# Antibody Fv variants against restriction endonuclease subunit S

The target is restriction endonuclease subunit S from Cyanophyceae.

Target sequence: MALPSNFDDLLNQIGIELNELNSILSQSIKIVRERINLFPENIILMQIYSTLNNYALFAQNTQRRTQEAIEYLANSENISEENIREFGEDLSEQLGRIIEAKIVVNTIRNRLEK

Starting Fv: VH: QVQLVQSGAEVKKPGASVKVSCKASGYTFTDYLMHWVRQAPGQGLEWMGRIYPRTGYVKYAPRLQDRVTMTRDTSTSTVYMELSSLRSEDTAVYYCARSKLSDPSLDYWGQGTTVTVSS VL: DVVMTQSPLSLPVTLGQPASISCKSSQSLLLLDLLNFLNWFQQRPGQSPRRLIYEASDLASGVPDRFSGSGSGTDFTLKISRVEAEDVGVYYCMQSLQLPFTFGQGTRLEIK

The predicted pose of the binder on its target:
């Protein structure tokens, strides 16, 4: 069964925002790891590293859950209008969480590059 | 040069709605957050909410969330703030203000739009 | 909500003399022992607010270097090394760590 077209726009937005979040996370984690090598007893760097890894786990879990939801909808034959609406609301909530994460991680990355 | 140009002054009666526009130029509209902040006469500043124009994602101040709606039109680089069920205490100057995603500070401000609510 | 408290609320200053404005937050604005989410704005009479300082101490583009910001956590200070006539206006601090963003009450700077 094909997904409703309004989900295509939302899934595309989620994909774009996740790709940007993962890119910023990769850059930031690399910077922090290099600085930990130079200053291995700096607890602030370890706190930042832990925080970035938590966001990376969030991004990974979000990607997995989104893919699982797509596969469930594609393989189900009798999905109600209510179920479709609930999935749309869940996707919109996930997009919001990704955007908020991207704002925080962007702020951290910006300070690390100074 | 970054510019934020707002719509003109409004006079409204209690219970009505008002919709203020903010047209952005001089930067990539969808790469920045847009905020709304108001200032009652002789008073300080109150943050009302923000919108991410790329997606339309909004966050509102809890005190206003039942009455405020923020939208955008990416084809005209314009954000809108609508406040419903107006009261006399909503009389204020309303500002749009931009922030970077990487810096939640309000780096550029519109000229302000005066909204007067009187019976 | 994070409460932002400014002092003084009224600040008469002689031209050419320094000025100092305090801002205190009800909660720490320091994230990860690194980032202070504290901003300063100037509002000249009849004008929109203008950003002066972000991240507690970073000077915004186009702002004269006689303005400086300092502090961390809950206590922050805006300083003007030599007050000029154009500095007349109201100064606001704002926290940007938690939604809703909240402002101090404002400090009115006047030339005496």
């Amino acid at each position: 069964m094909a997904l409703p077209s309004n989900f295509d726009d939302l899934l595309n937005q989620i994909g774009i925002e996740l790709n940007e979040l993962n890119s910023i996370l990769s850059q930031s984690i690399k910077i922090v790891r290099e600085r930990i090598n130079l200053f291995p007893e700096n607890i602030i760097l370890m706190q930042i590293y832990s925080t970035l890894n938590n966001y990376a786990l969030f991004a990974q879990n979000t990607q997995r859950r989104t893919q699982e939801a797509i596969e469930y909808l594609a393989n189900s034959e009798n999905i109600s209008e209510e179920n479709i609406r609930e999935f749309g609301e869940d996707l919109s909530e996930q997009l919001g969480r990704i955007i908020e994460a991207k704002i925080v991680v962007n702020t951290i990355r910006n300070r690390l590059e100074k | 040069q970054v510019q934020l140009v707002q719509s003109g002054a409004e006079v409204k009666k209690p219970g009505a709605s008002v919709k203020v526009s903010c047209k952005a130029s001089g930067y990539t509209f969808t790469d920045y957050l847009m905020h709304w902040v108001r200032q009652a006469p002789g008073q300080g500043l109150e943050w009302m909410g923000r919108i991410y124009p790329r997606t339309g994602y909004v966050k509102y101040a809890p005190r206003l969330q039942d009455r405020v709606t923020m939208t955008r039109d990416t084809s005209t680089s314009t954000v809108y703030m609508e406040l419903s069920s107006l009261r006399s205490e909503d009389t204020a100057v309303y500002y749009c203000a931009r922030s970077k995603l990487s810096d939640p500070s309000l780096d550029y401000w519109g000229q302000g739009t005066t909204v007067t609510v009187s019976s | 909500d994070v409460v932002m408290t400014q002092s003084p609320l009224s600040l008469p200053v002689t031209l050419g003399q320094p000025a100092s404005i305090s801002c205190k937050s009800s909660q720490s604005l320091l994230l990860l022992d690194l980032l202070n989410f504290l901003n300063w704005f100037q509002q000249r009479p009849g004008q929109s607010p203008r950003r002066l300082i972000y991240e507690a101490s970073d000077l915004a583009s186009g702002v004269p270097d006689r303005f400086s910001g300092s502090g961390s956590g809950t206590d922050f200070t805006l300083k003007i090394s030599r007050v000029e006539a154009e500095d007349v206006g109201v100064y606001y601090c704002m926290q940007s760590l938690q939604l809703p963003f909240t402002f101090g009450q404002g400090t009115r700077l006047e030339i005496k």

All structures and binding outcomes here are computational predictions, and none has been measured.

## LC CDR2 and the target's basic end

Step 1 puts asparagine in place of Asp58 in the light chain (LC; each chain is numbered sequentially), and the variant is far inferior to the start by the score. LC Asp58 forms salt bridges with target Arg111 and Lys114, whereas the asparagine variant cannot be placed reliably on the target. The two side chains have nearly the same shape, which points to the lost charge as the cause.

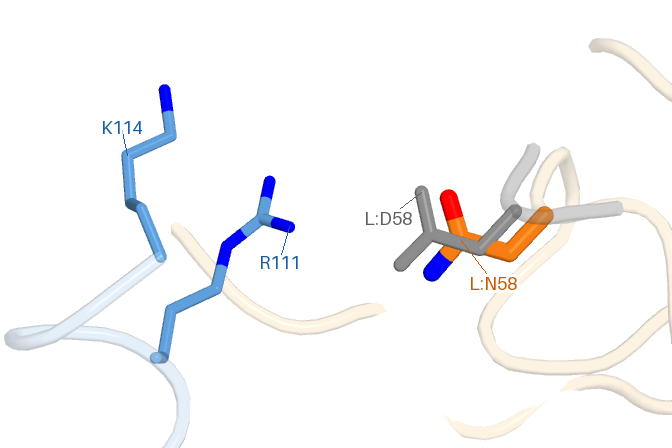
Asparagine (orange) in place of LC Asp58 (gray), with target Arg111 and Lys114 (blue). The close-ups each come from a single predicted structure, whose polar contacts are dashed; the description keeps to bonds found in a majority of the models.

Step 2, isoleucine in place of LC Glu55, is far inferior by the score to the running best, still the starting design. The glutamate pairs with the same target Arg111 and Lys114, and without it the predicted binding mode becomes uncertain. This basic patch appears to need both acids.

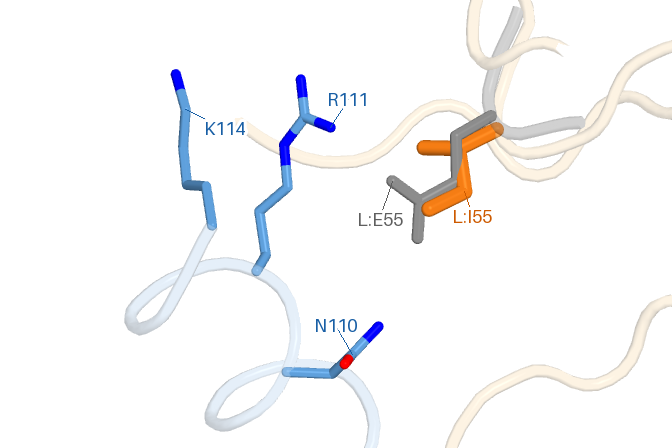
Isoleucine in place of LC Glu55, with target Asn110, Arg111 and Lys114.

## The edge of HC CDR2

In step 3, tyrosine in place of Lys59 in the heavy chain (HC) gives an inferior score. The lysine only grazes target Glu100, and the tyrosine finds no lasting contact. A positive charge near that glutamate may help even without a salt bridge.

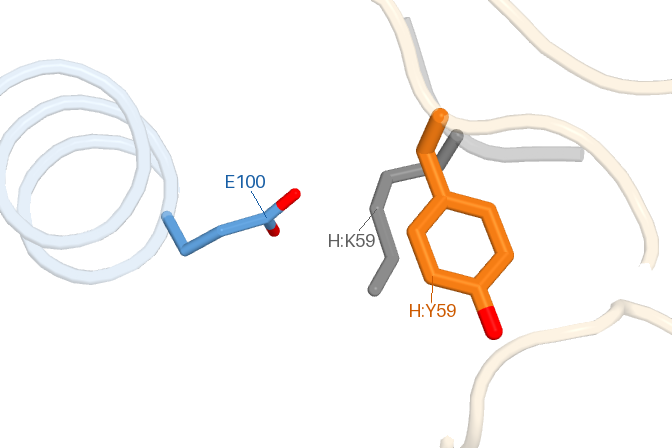
Tyrosine in place of HC Lys59, with target Glu100.

## LC CDR1 and the hydrophobic patch

Step 4 tries glutamate in place of LC Leu35, which proves inferior by the score. The leucine lies against target Ile108 and Arg111. Glutamate keeps the arginine contact and adds a salt bridge to target Lys114, but loses Ile108. Nearby, LC Leu34 gains packing with target Ile48, and LC Glu55 with target Arg111. These gains apparently do not repay the cost of putting a charge beside a nonpolar surface.

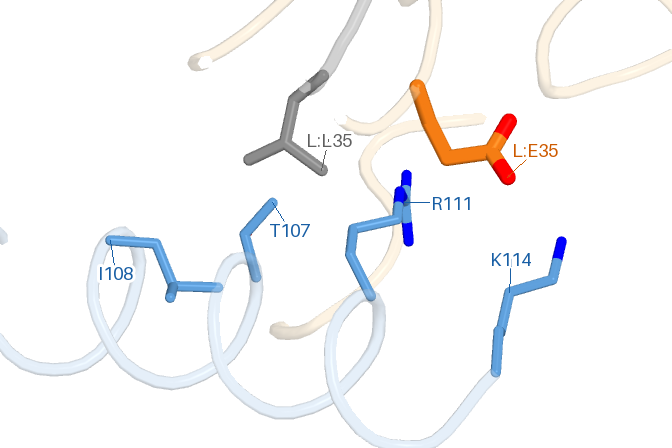
Glutamate in place of LC Leu35, with target Thr107, Ile108, Arg111 and Lys114.

With isoleucine in place of LC Leu32, step 5 scores about level with the running best and is not kept. Contacts with target Thr51 and Ile108 survive, the one with target Ile48 goes, and LC Asp33 gains a hydrogen bond to target Gln47. The site seems to tolerate a differently branched aliphatic side chain.

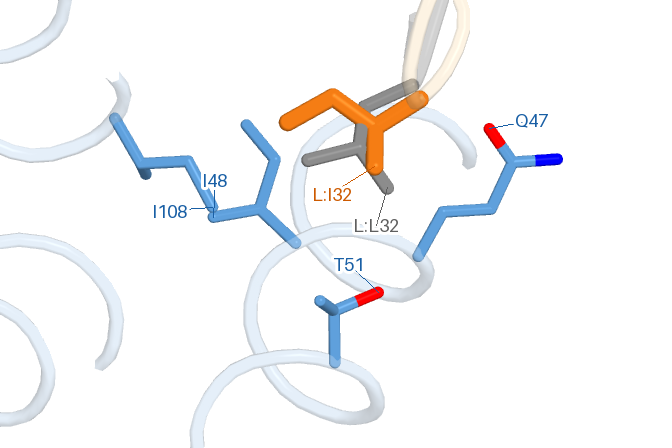
Isoleucine in place of LC Leu32, with target Gln47, Ile48, Thr51 and Ile108.

Step 6 introduces aspartate in place of LC Leu34, and the result is inferior by the score. Like the leucine, aspartate rests against target Arg111, and it adds a salt bridge there, but LC Leu32 loses contact with target Thr51. As in step 4, a new ion pair seems a poor exchange for a leucine in this loop, perhaps because the carboxylate must shed water to fit.

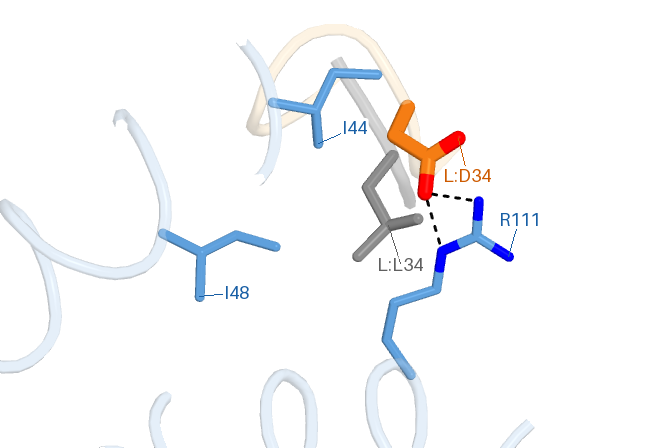
Aspartate in place of LC Leu34, with target Ile44, Ile48 and Arg111.

Step 7, leucine in place of LC Phe37, is far superior by the score and becomes the running best. The phenylalanine sits against target Thr107, which the leucine hardly reaches. The gain in contact comes elsewhere, as LC Leu34 now meets target Ile48 and Ile108. Removing the bulky ring plausibly lets the loop settle onto the hydrophobic patch.

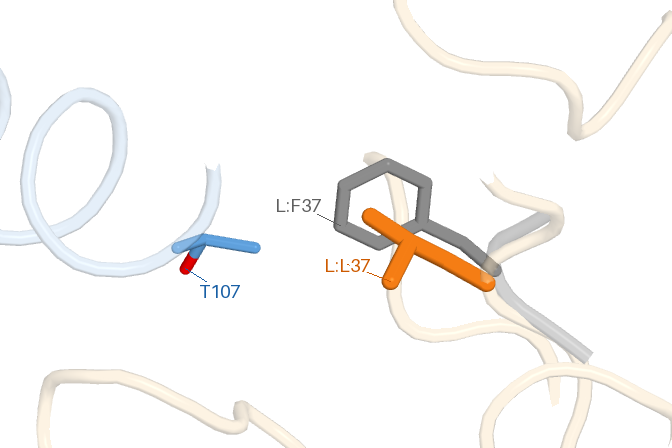
Leucine in place of LC Phe37, with target Thr107.

## The centre of HC CDR2

Threonine in place of HC Tyr52 makes step 8 far inferior by the score. The tyrosine lies against target Ile99 and hydrogen bonds to target Lys102, while the threonine variant yields no dependable model of the complex. Threonine also has a hydroxyl, but probably lacks the reach and surface to do either job.

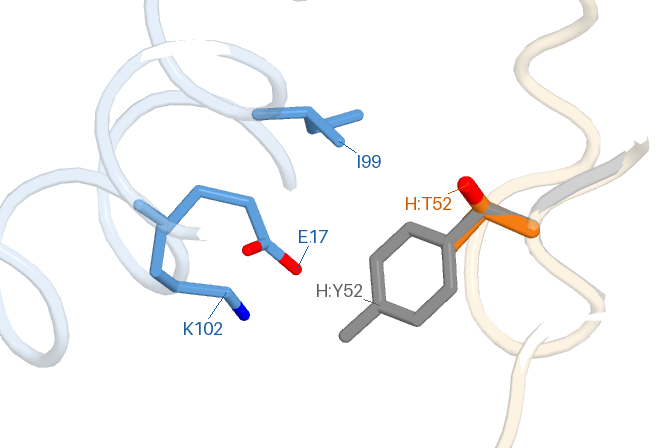
Threonine in place of HC Tyr52, overlaid on the earlier design's pose, with target Glu17, Ile99 and Lys102.

## Acidic side chains in LC CDR1 and HC CDR3

Step 9 puts glycine in place of LC Asp33, a mutation that is superior by the score and is carried forward. The aspartate presses against target Ile44, glycine only brushes it, and no new contact appears. The benefit may come from removing a charge from a nonpolar neighbour, or from the backbone freedom of glycine.

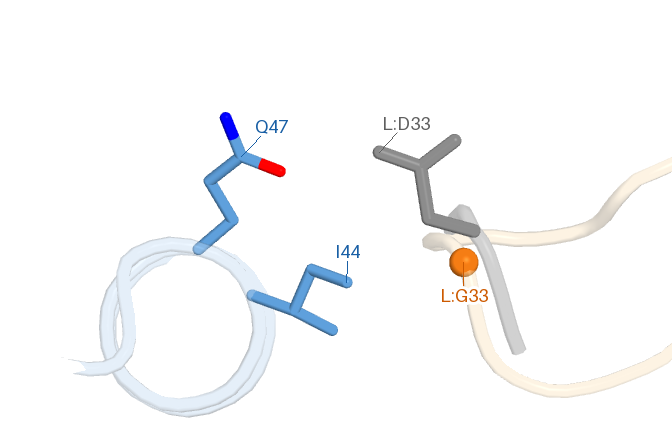
Glycine in place of LC Asp33, with target Ile44 and Gln47.

In step 10, valine in place of HC Asp103 earns a superior score and joins the running best. Neither residue makes much contact: aspartate skims target Thr107, and valine skims both Thr107 and Asn110. Around it, however, HC Leu101 gains packing with target Ile103, HC Pro104 meets target Thr107, and LC Glu55 recovers the salt bridge to target Arg111 seen in the start. The valine therefore seems to act indirectly, by changing how the loop sits.

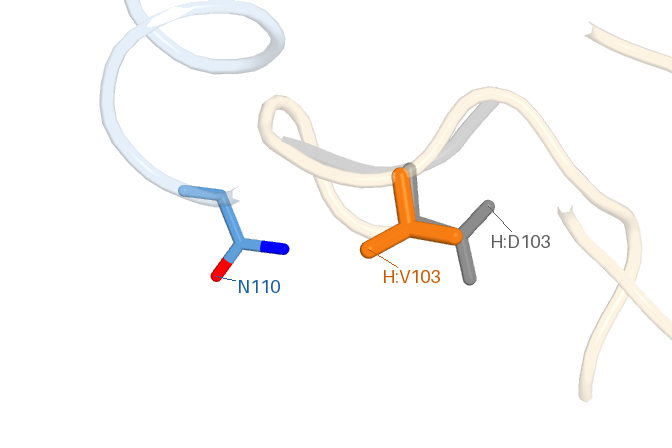
Valine in place of HC Asp103, with target Asn110.

## LC CDR1 beside target Arg111 and Ile44

Step 11 tests valine in place of LC Leu35 and leaves the score about unchanged, so leucine stays. Both side chains lean on target Arg111, although with valine the neighbouring LC Leu34 loses target Leu112. Unlike the glutamate of step 4, a smaller nonpolar residue appears acceptable here.

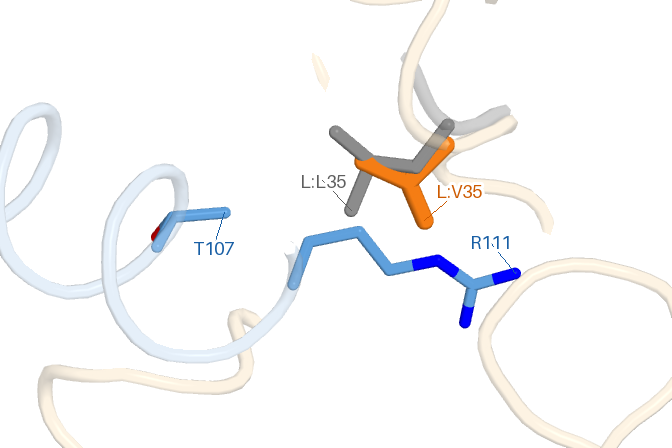
Valine in place of LC Leu35, with target Thr107 and Arg111.

Step 12, aspartate in place of LC Gly33, is inferior by the score. This reversal of step 9 restores the packing against target Ile44 that glycine almost entirely lacks. The preference for glycine thus holds with HC Val103 present, and it suggests that added contact can be a liability when the chemistry is mismatched.

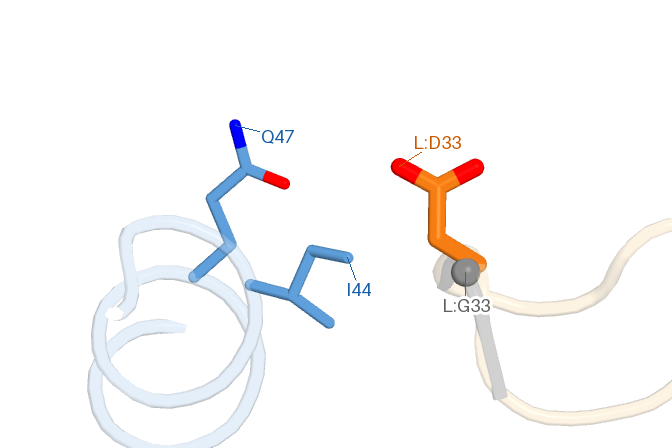
Aspartate in place of LC Gly33, with target Ile44 and Gln47.

## LC CDR3 and HC CDR2 around target Ile99 and Glu100

Valine in place of LC Leu99, in step 13, scores on a par with the running best and is not adopted. Leucine makes only glancing contact with target Glu100, and valine has no steady partner. There is probably little to lose by shortening this side chain.

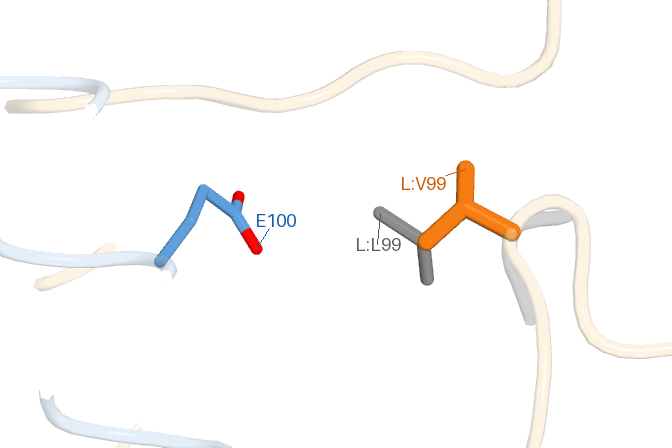
Valine in place of LC Leu99, with target Glu100.

Step 14 uses valine in place of HC Thr55, with much the same score and no change to the running best. Threonine contacts target Gln13, Leu95 and Ile99, and valine keeps the first two. Since valine swaps the hydroxyl for a methyl group of similar size, that hydroxyl seems dispensable.

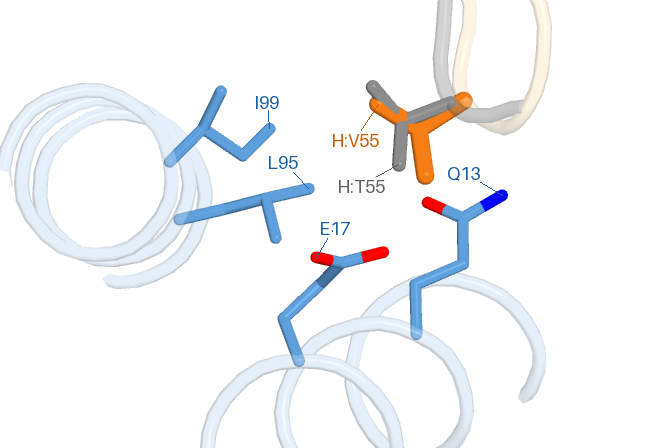
Valine in place of HC Thr55, with target Gln13, Glu17, Leu95 and Ile99.

## Leucines of LC CDR1 and CDR3

In step 15, valine in place of LC Leu32 is roughly equal by the score and is set aside. In the running best, the leucine touches target Thr51 and Ile108, and valine adds target Ile48. LC Leu31 also gains target Thr107 and Ile108, while LC Leu34 loses the latter. The loop appears to redistribute its packing without a net benefit.

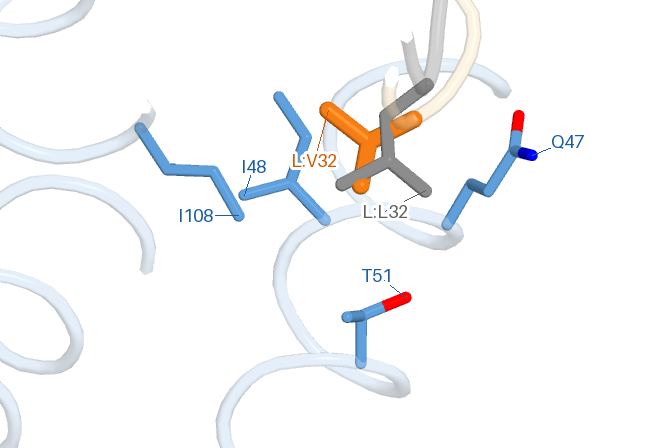
Valine in place of LC Leu32, with target Gln47, Ile48, Thr51 and Ile108.

Step 16 puts tryptophan in place of LC Leu99 and comes out inferior by the score. The marginal contact with target Glu100 disappears, and the ring makes no stable contact with the target. Valine loses the same contact without penalty, so the contacts do not explain this result, though crowding by the large ring is possible.

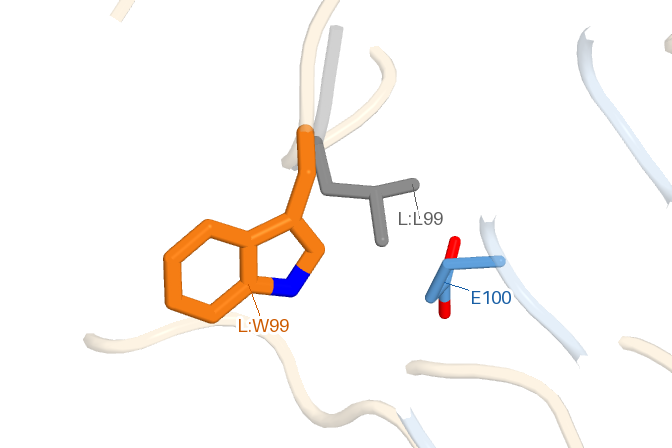
Tryptophan in place of LC Leu99, with target Glu100.

With isoleucine in place of LC Leu35, step 17 about matches the running best by the score and does not replace it. Isoleucine keeps the contact with target Arg111 and adds target Thr107, while LC Leu34 loses target Ile108. The gain and loss may simply offset each other.

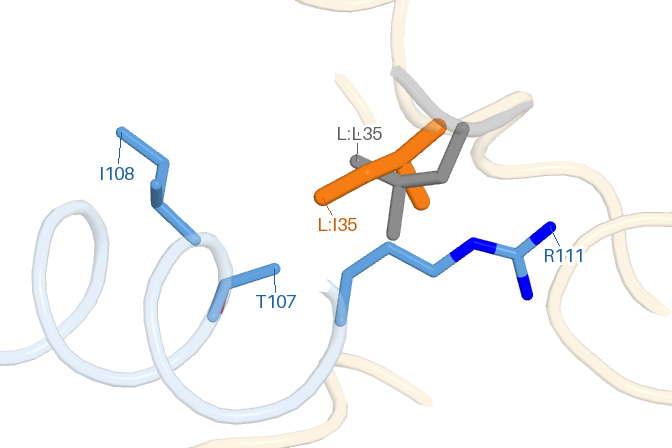
Isoleucine in place of LC Leu35, with target Thr107, Ile108 and Arg111.

## The whole interface

The best design overall is that of step 10, which is far superior to the start by the score and has a confidently predicted interface. It carries leucine in place of LC Phe37, glycine in place of LC Asp33 and valine in place of HC Asp103.

Final Fv: VH: QVQLVQSGAEVKKPGASVKVSCKASGYTFTDYLMHWVRQAPGQGLEWMGRIYPRTGYVKYAPRLQDRVTMTRDTSTSTVYMELSSLRSEDTAVYYCARSKLSVPSLDYWGQGTTVTVSS VL: DVVMTQSPLSLPVTLGQPASISCKSSQSLLLLGLLNLLNWFQQRPGQSPRRLIYEASDLASGVPDRFSGSGSGTDFTLKISRVEAEDVGVYYCMQSLQLPFTFGQGTRLEIK

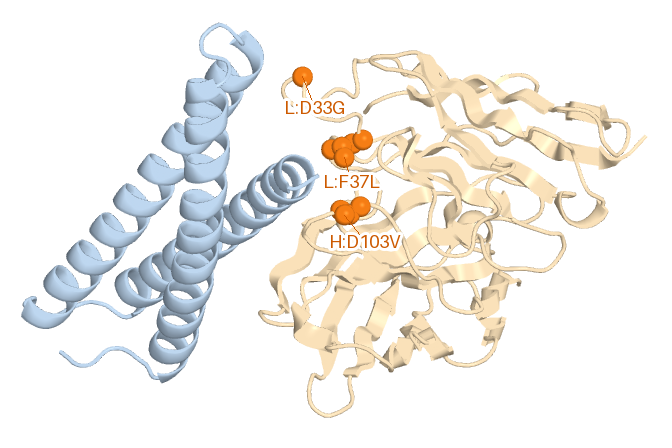
The final complex, with the target in pale blue, the Fv in pale orange and the side chains that differ from the start as orange spheres.

The predictions favor acids at LC 55 and 58 facing target Arg111 and Lys114, and tyrosine at HC 52 against target Ile99 and Lys102. Mutations at these positions are the most costly. The modelled interface also includes salt bridges from HC Arg50 to target Glu100 and from HC Arg54 to target Glu17 and Glu20, along with packing by HC Leu33, Tyr57, Leu101, Ser102 and Pro104, although no step varies these residues.

Around target Ile48, Ile108 and Arg111, the predictions favor aliphatic side chains at LC 32, 34 and 35, with leucine, isoleucine and valine about equivalent at 32 and 35. They also prefer leucine at LC 37, glycine at LC 33 and valine at HC 103, even though these residues hardly touch the target. They disfavor acids at LC 33 to 35 and HC 103, even where a salt bridge forms, as well as the aromatic side chains tried at LC 37, LC 99 and HC 59.